The target was a DUF3757 domain-containing protein from Pseudomonas.

Target sequence: MKKLLIGVAIATSLLGLSMTSQAAENCPAVSKIEQVSPGVYRASGNDGEWTGVLQGVVTKKMPVQSFDLAIAIQEGADAPQMLQHCTYNIGGREALDMRFIAKNNKDFTIKTAGNAWKKEDGPFGLVYNVCEKTSAENCKFTVVQ

Its site lay mostly on β-strands, where the nonpolar L69, I71, I73, M82, L126 and Y128 sat among polar residues such as Q84, H85 and T87. It also included P123, the neighbouring loop residue F124, and the acidic D68, E75, D97, E120 and E132. The starting design was a helical minibinder of 66 residues that met this surface with its first two helices.

Starting sequence: SPRERIAIRAIAGYLVRYYRDRIVAGDEALVRAVVERLKHDIKDEGLFRYFRRLFLLYSRQAIEAQ

All structures and changes in binding were computational predictions, and none was measured experimentally. Each mutant was built on and compared with the incumbent, the best design up to that point.

The first substitution, A10→G, removed a helix 1 methyl group that rested on target I71 and Q84. The mutant was predicted to bind worse. G10 made a backbone hydrogen bond to target H85, which probably could not offset the lost packing and glycine's weak preference for helices.

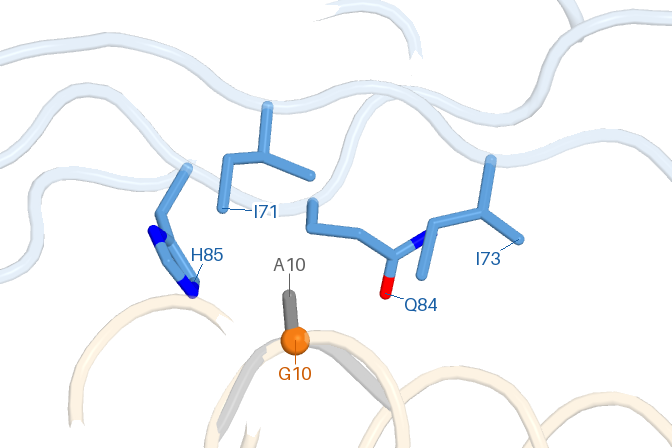
A10→G near target I71, Q84 and H85, with the old side chain in gray, the new in orange and target residues in blue. Here and below, any dashes link polar atoms that lie close in one sampled model; only those that persist from model to model count as bonds in the text.

R17→E reversed the charge of a helix 1 residue that lay against target M82 and hydrogen-bonded to the L83 backbone. This was predicted to impair binding. The glutamate held no lasting contact, perhaps because it was shorter and could not donate that hydrogen bond.

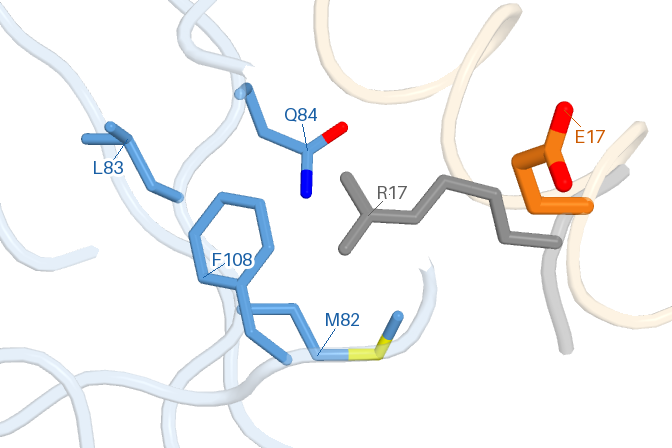
R17→E beside target M82 and L83.

R9→Q and A10→T together altered a helix 1 salt bridge to target D97 and the contact with target I71 and Q84. The pair was predicted to be severely damaging, and the binder could not be placed reliably. Lost charge, crowding by the branched threonine, or both may have been responsible.

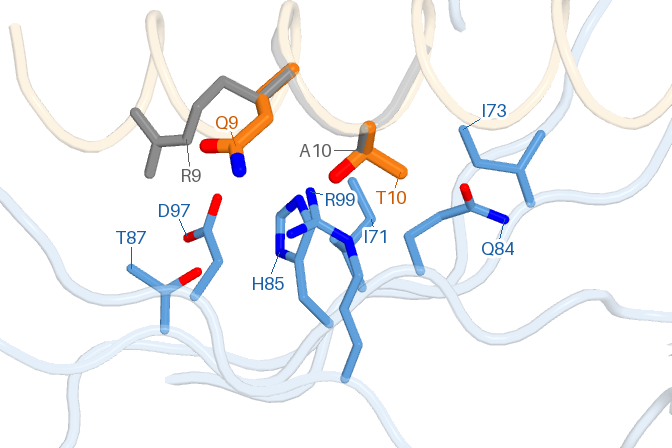
R9→Q and A10→T laid onto the earlier design's pose, near target I71, Q84 and D97.

Y14→K replaced a helix 1 ring nestled among target I73, M82 and L126. Predicted binding was far worse, with no dependable arrangement of the complex. A flexible, charged side chain was presumably a poor match for this nonpolar patch.

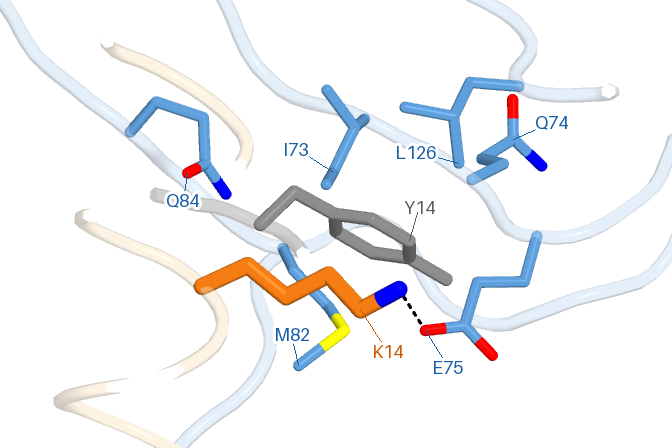
Y14→K among target I73, M82 and L126.

Y14→L put an aliphatic side chain in place of the same ring. This mutant was also predicted to bind far worse. Leucine kept target I73 and M82 but lost L126, and the binder shifted, rearranging its contacts around target F124. Hydrophobicity alone seemed insufficient without the ring's reach and flat face.

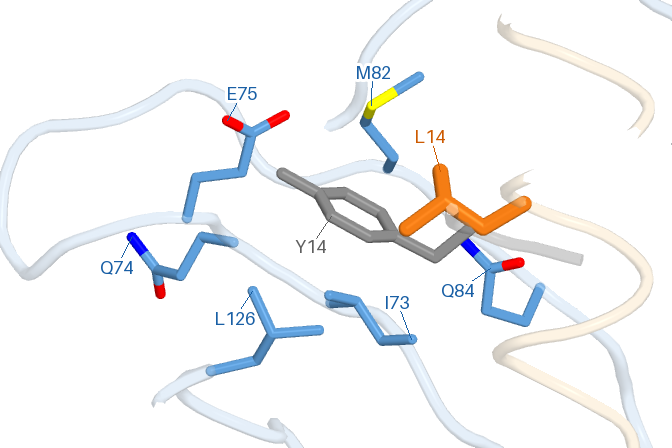
Y14→L with target I73, M82 and L126.

I6→L moved the branch point of a helix 1 side chain that touched target L69 and T87. It was predicted to impair binding sharply. Leucine retained both partners and added target I71 and H85, while binder Y14 gained a hydrogen bond to target E75 and binder L15 left target F124. These contacts did not explain so large a penalty.

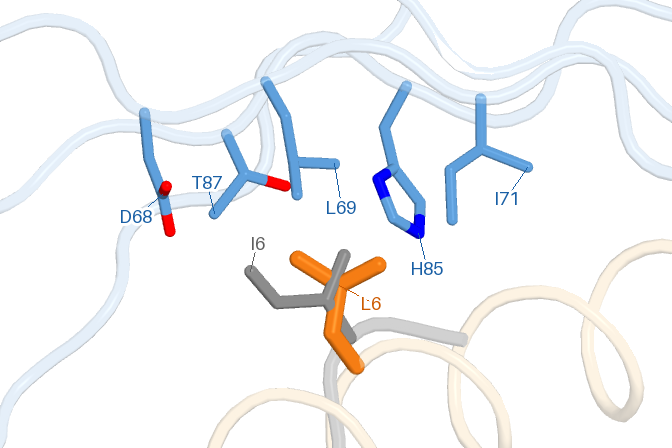
I6→L near target L69, I71, H85 and T87.

A10→I enlarged the residue facing target I71 and Q84. The substitution was predicted to be highly damaging, and no trustworthy placement emerged. Taken with the glycine and threonine mutants, this suggested room for a methyl group and little more.

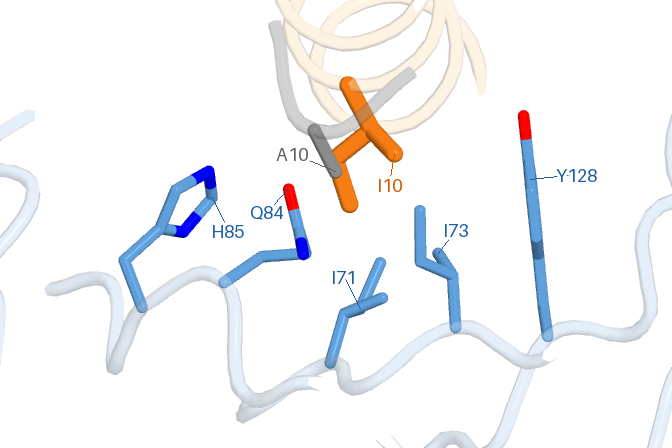
A10→I facing target I71 and Q84.

A7→L lengthened another helix 1 alanine, which touched target Y128. The mutant was predicted to bind better and became the incumbent. Leucine reached target I71 as well as Y128, probably filling nonpolar space that alanine had left open.

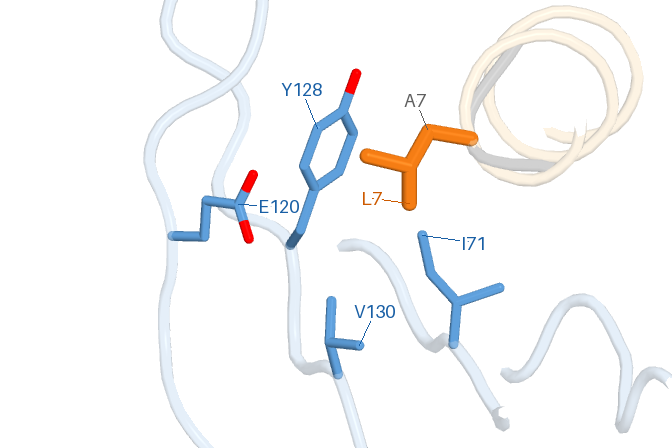
A7→L beside target I71 and Y128.

R3→M removed the charge that paired the start of helix 1 with target E120 and E132. Binding was predicted to be much worse. Methionine settled on target L69, and several contacts along the helix rearranged. Nonpolar packing apparently could not replace the salt bridges.

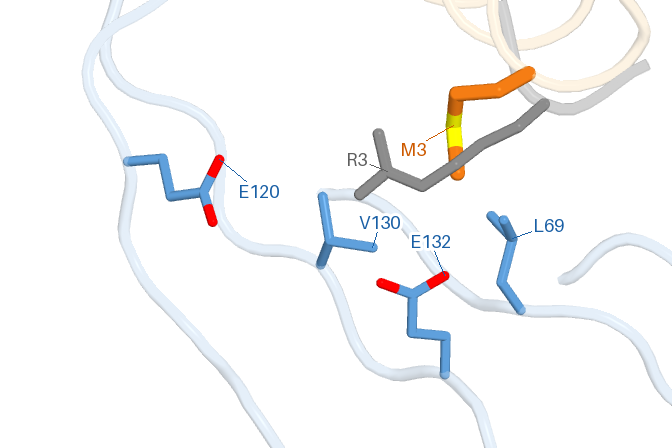
R3→M near target L69, E120 and E132.

I6→N was combined with D41→R in helix 2. The isoleucine had touched target L69 and T87, while the aspartate had met target P123 and hydrogen-bonded to the F124 backbone. The pair was predicted to be tolerated, with no gain, so the incumbent stayed. N6 kept target L69 and hydrogen-bonded to H85 and T87, and R41 lay on target F124. The new polar bonds may have balanced packing lost by binder I11, L15 and L38 around target P123 and F124.

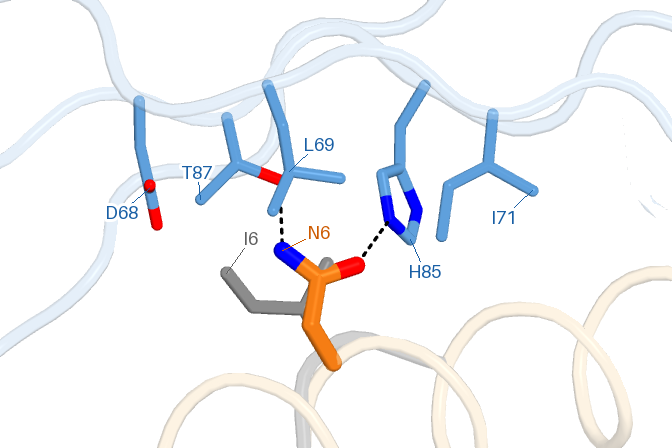
I6→N with target L69, H85 and T87.

I11→L and Y14→F came next, both in helix 1. In the incumbent, I11 touched target I73, P123, L126 and Y128, and Y14 touched target I73, M82, Q84 and L126. The combination was predicted to be advantageous, and both substitutions were carried forward. F14 preserved the tyrosine's packing and its backbone hydrogen bond to target Q84, suggesting that the hydroxyl was dispensable. L11 kept only target P123, and binder I6 gained target D68. The contacts gave no clear reason for the improvement, and neither substitution could be credited alone.

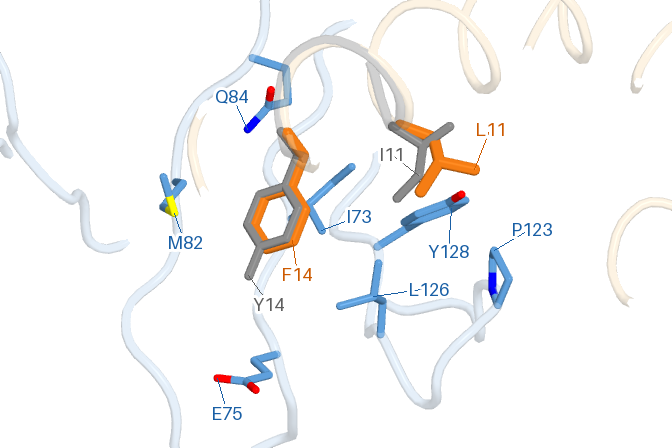
I11→L and Y14→F among target I73, M82, P123 and L126.

L11→W and D41→L changed two residues that both touched target P123. The mutant was predicted to bind worse. Both new side chains reached target F124, and W11 retained P123, but binder L15 and L38 lost their respective contacts with target F124 and P123. The new residues may have displaced their neighbours.

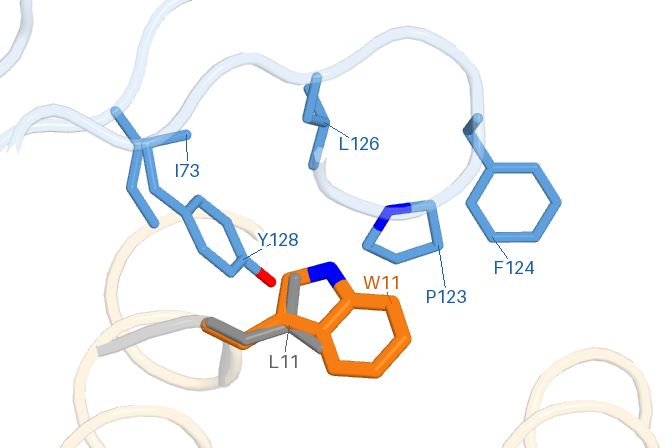
L11→W beside target P123 and F124.

Y18→R replaced a helix 1 residue hydrogen-bonded to target E75, and D41→F replaced the aspartate on target P123. Predicted binding was about the same, and neither was retained. R18 formed a salt bridge with target E75 and F41 stayed on target P123, plausibly exchanging each interaction for one of similar worth.

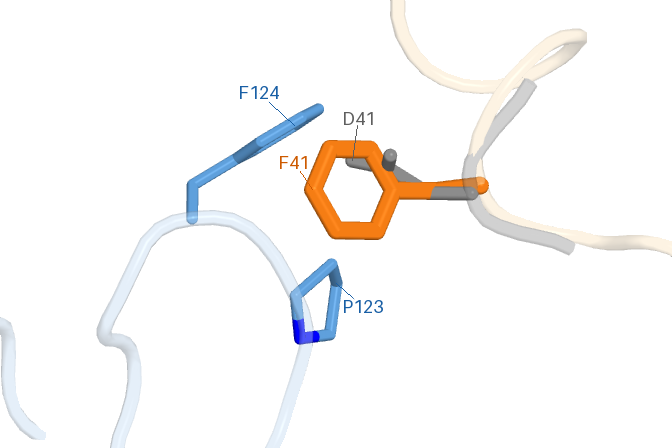
D41→F near target P123 and F124.

D41→N alone neutralised the residue resting on target P123. It was predicted to be tolerated without benefit, leaving the incumbent in place. Asparagine touched target P123 and F124, while binder L15 lost the latter. The negative charge appeared to matter little.

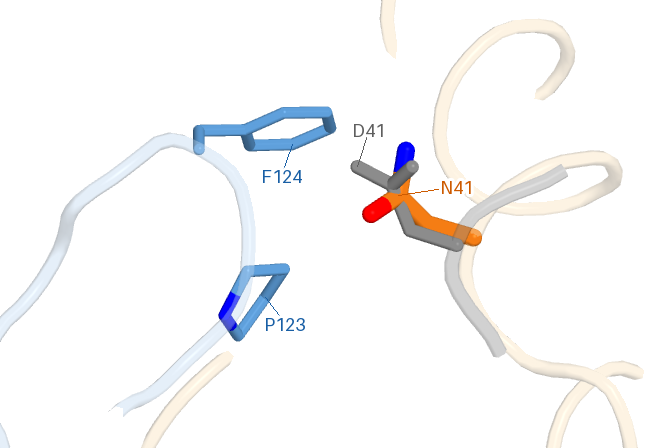
D41→N with target P123 and F124.

L7→Y introduced a ring where leucine, in this incumbent, touched target Y128. The substitution was predicted to be damaging. Tyrosine contacted target I71, E120 and Y128 and hydrogen-bonded to E120, although binder I6 lost target D68. The added contacts did not account for the result, but the ring may have been too bulky for a space that suited leucine.

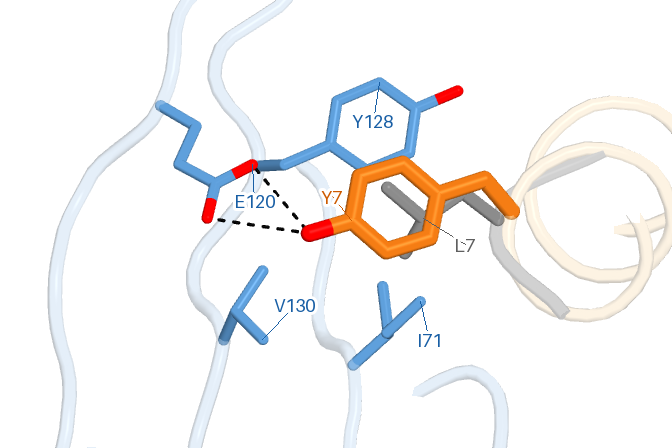
L7→Y among target I71, E120 and Y128.

R17→N was paired with L38→M in helix 2. By then, R17 touched target M82, formed a salt bridge with D107 and hydrogen-bonded to the F108 backbone, while binder L38 lay on target P123 and F124. The mutant was predicted to bind about as well and was not kept. N17 only grazed target M82, and M38 preserved the leucine's contacts. Arginine's polar bonds thus seemed dispensable, and the earlier glutamate penalty may have owed more to its negative charge.

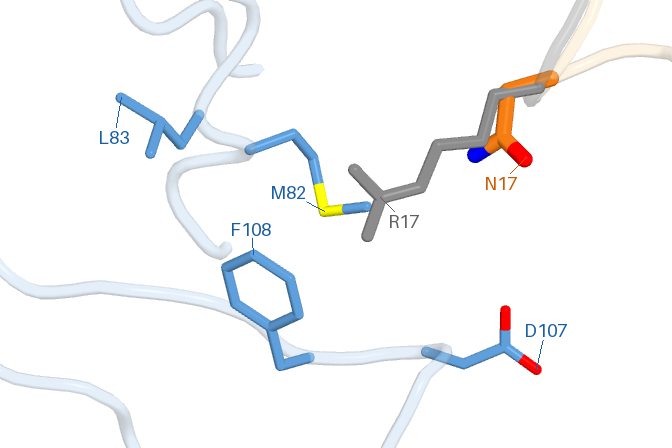
R17→N near target M82, D107 and F108.

L38→G removed the side chain lying on target P123 and F124. This was predicted to improve binding, and the mutant became the incumbent. Glycine scarcely reached target F124, but binder L11 and V34 now packed against that ring, and binder D41 regained its hydrogen bond to the F124 backbone. Removing bulk probably let the target loop settle more closely against the helices.

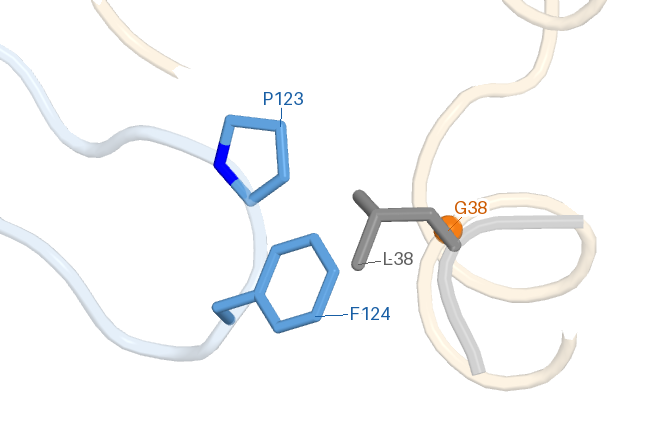
L38→G beside target P123 and F124.

I6→R and R37→M altered, respectively, a contact with target D68, L69 and T87 and a helix 2 contact with target F124. Together they were predicted to impair binding. R6 gained a salt bridge to target D68 and a hydrogen bond to N89 but lost L69, while M37 remained on target F124. Losing the nonpolar contact was a possible cause, though the substitutions were not tested separately.

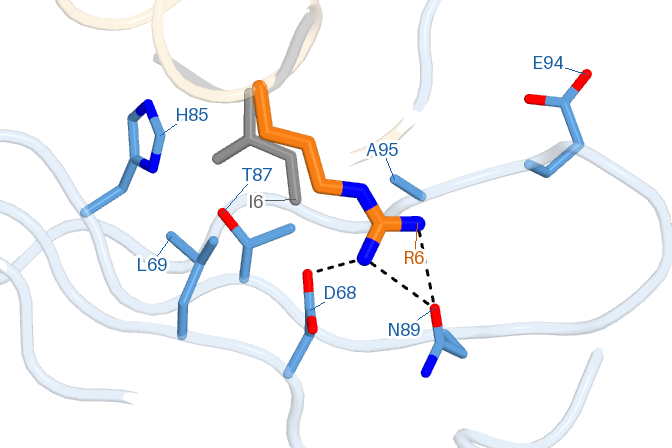
I6→R near target D68, L69, T87 and N89.

R3→D reversed the charge paired with target E120 and E132. The mutant was predicted to bind worse. Aspartate touched target L69 and sat close to the acidic D68 and E132, so repulsion probably replaced attraction. As with methionine, the salt bridges were gone.

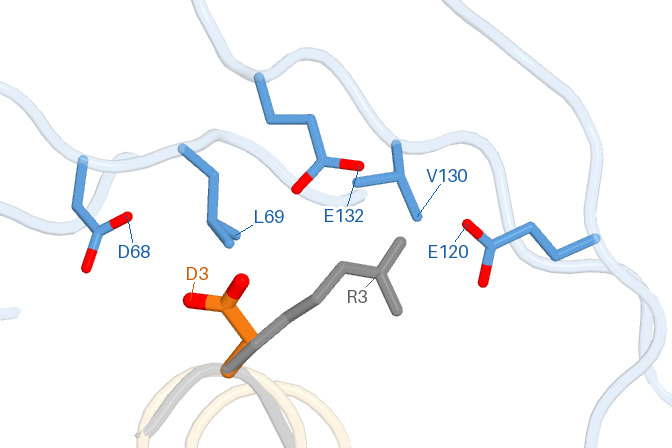
R3→D among target D68, L69, E120 and E132.

The best design overall carried A7→L, I11→L, Y14→F and L38→G. It was predicted to bind far better than the starting design, with a confidently modelled interface.

Final sequence: SPRERILIRALAGFLVRYYRDRIVAGDEALVRAVVERGKHDIKDEGLFRYFRRLFLLYSRQAIEAQ

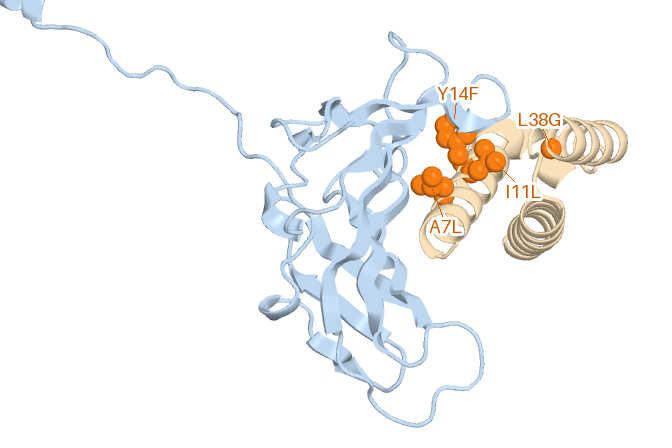
The final complex, with the target in pale blue, the binder in pale orange and side chains that differ from the start as orange spheres.

For this target, the predictions favored an interface carried mainly by binder helix 1. They preferred arginine at position 3 for target E120 and E132, leucine at 7 for target I71 and Y128, alanine at 10 against target I71 and Q84, and an aromatic ring at 14 over target I73, M82 and L126. Phenylalanine at 14 was favored in combination with leucine at 11. Isoleucine suited position 6, although asparagine was tolerated in a double mutant. In helix 2, glycine at 38 appeared to make room for target P123 and F124, while position 41 accepted varied chemistry.

The predictions argued against losing the positive charge at binder position 3, and against leucine at 6, tyrosine at 7, glycine or branched residues at 10, lysine or leucine at 14, and glutamate at 17. Extra contacts alone were a poor guide to predicted binding, which seemed to depend more on matching each side chain's size and charge to its place on the target.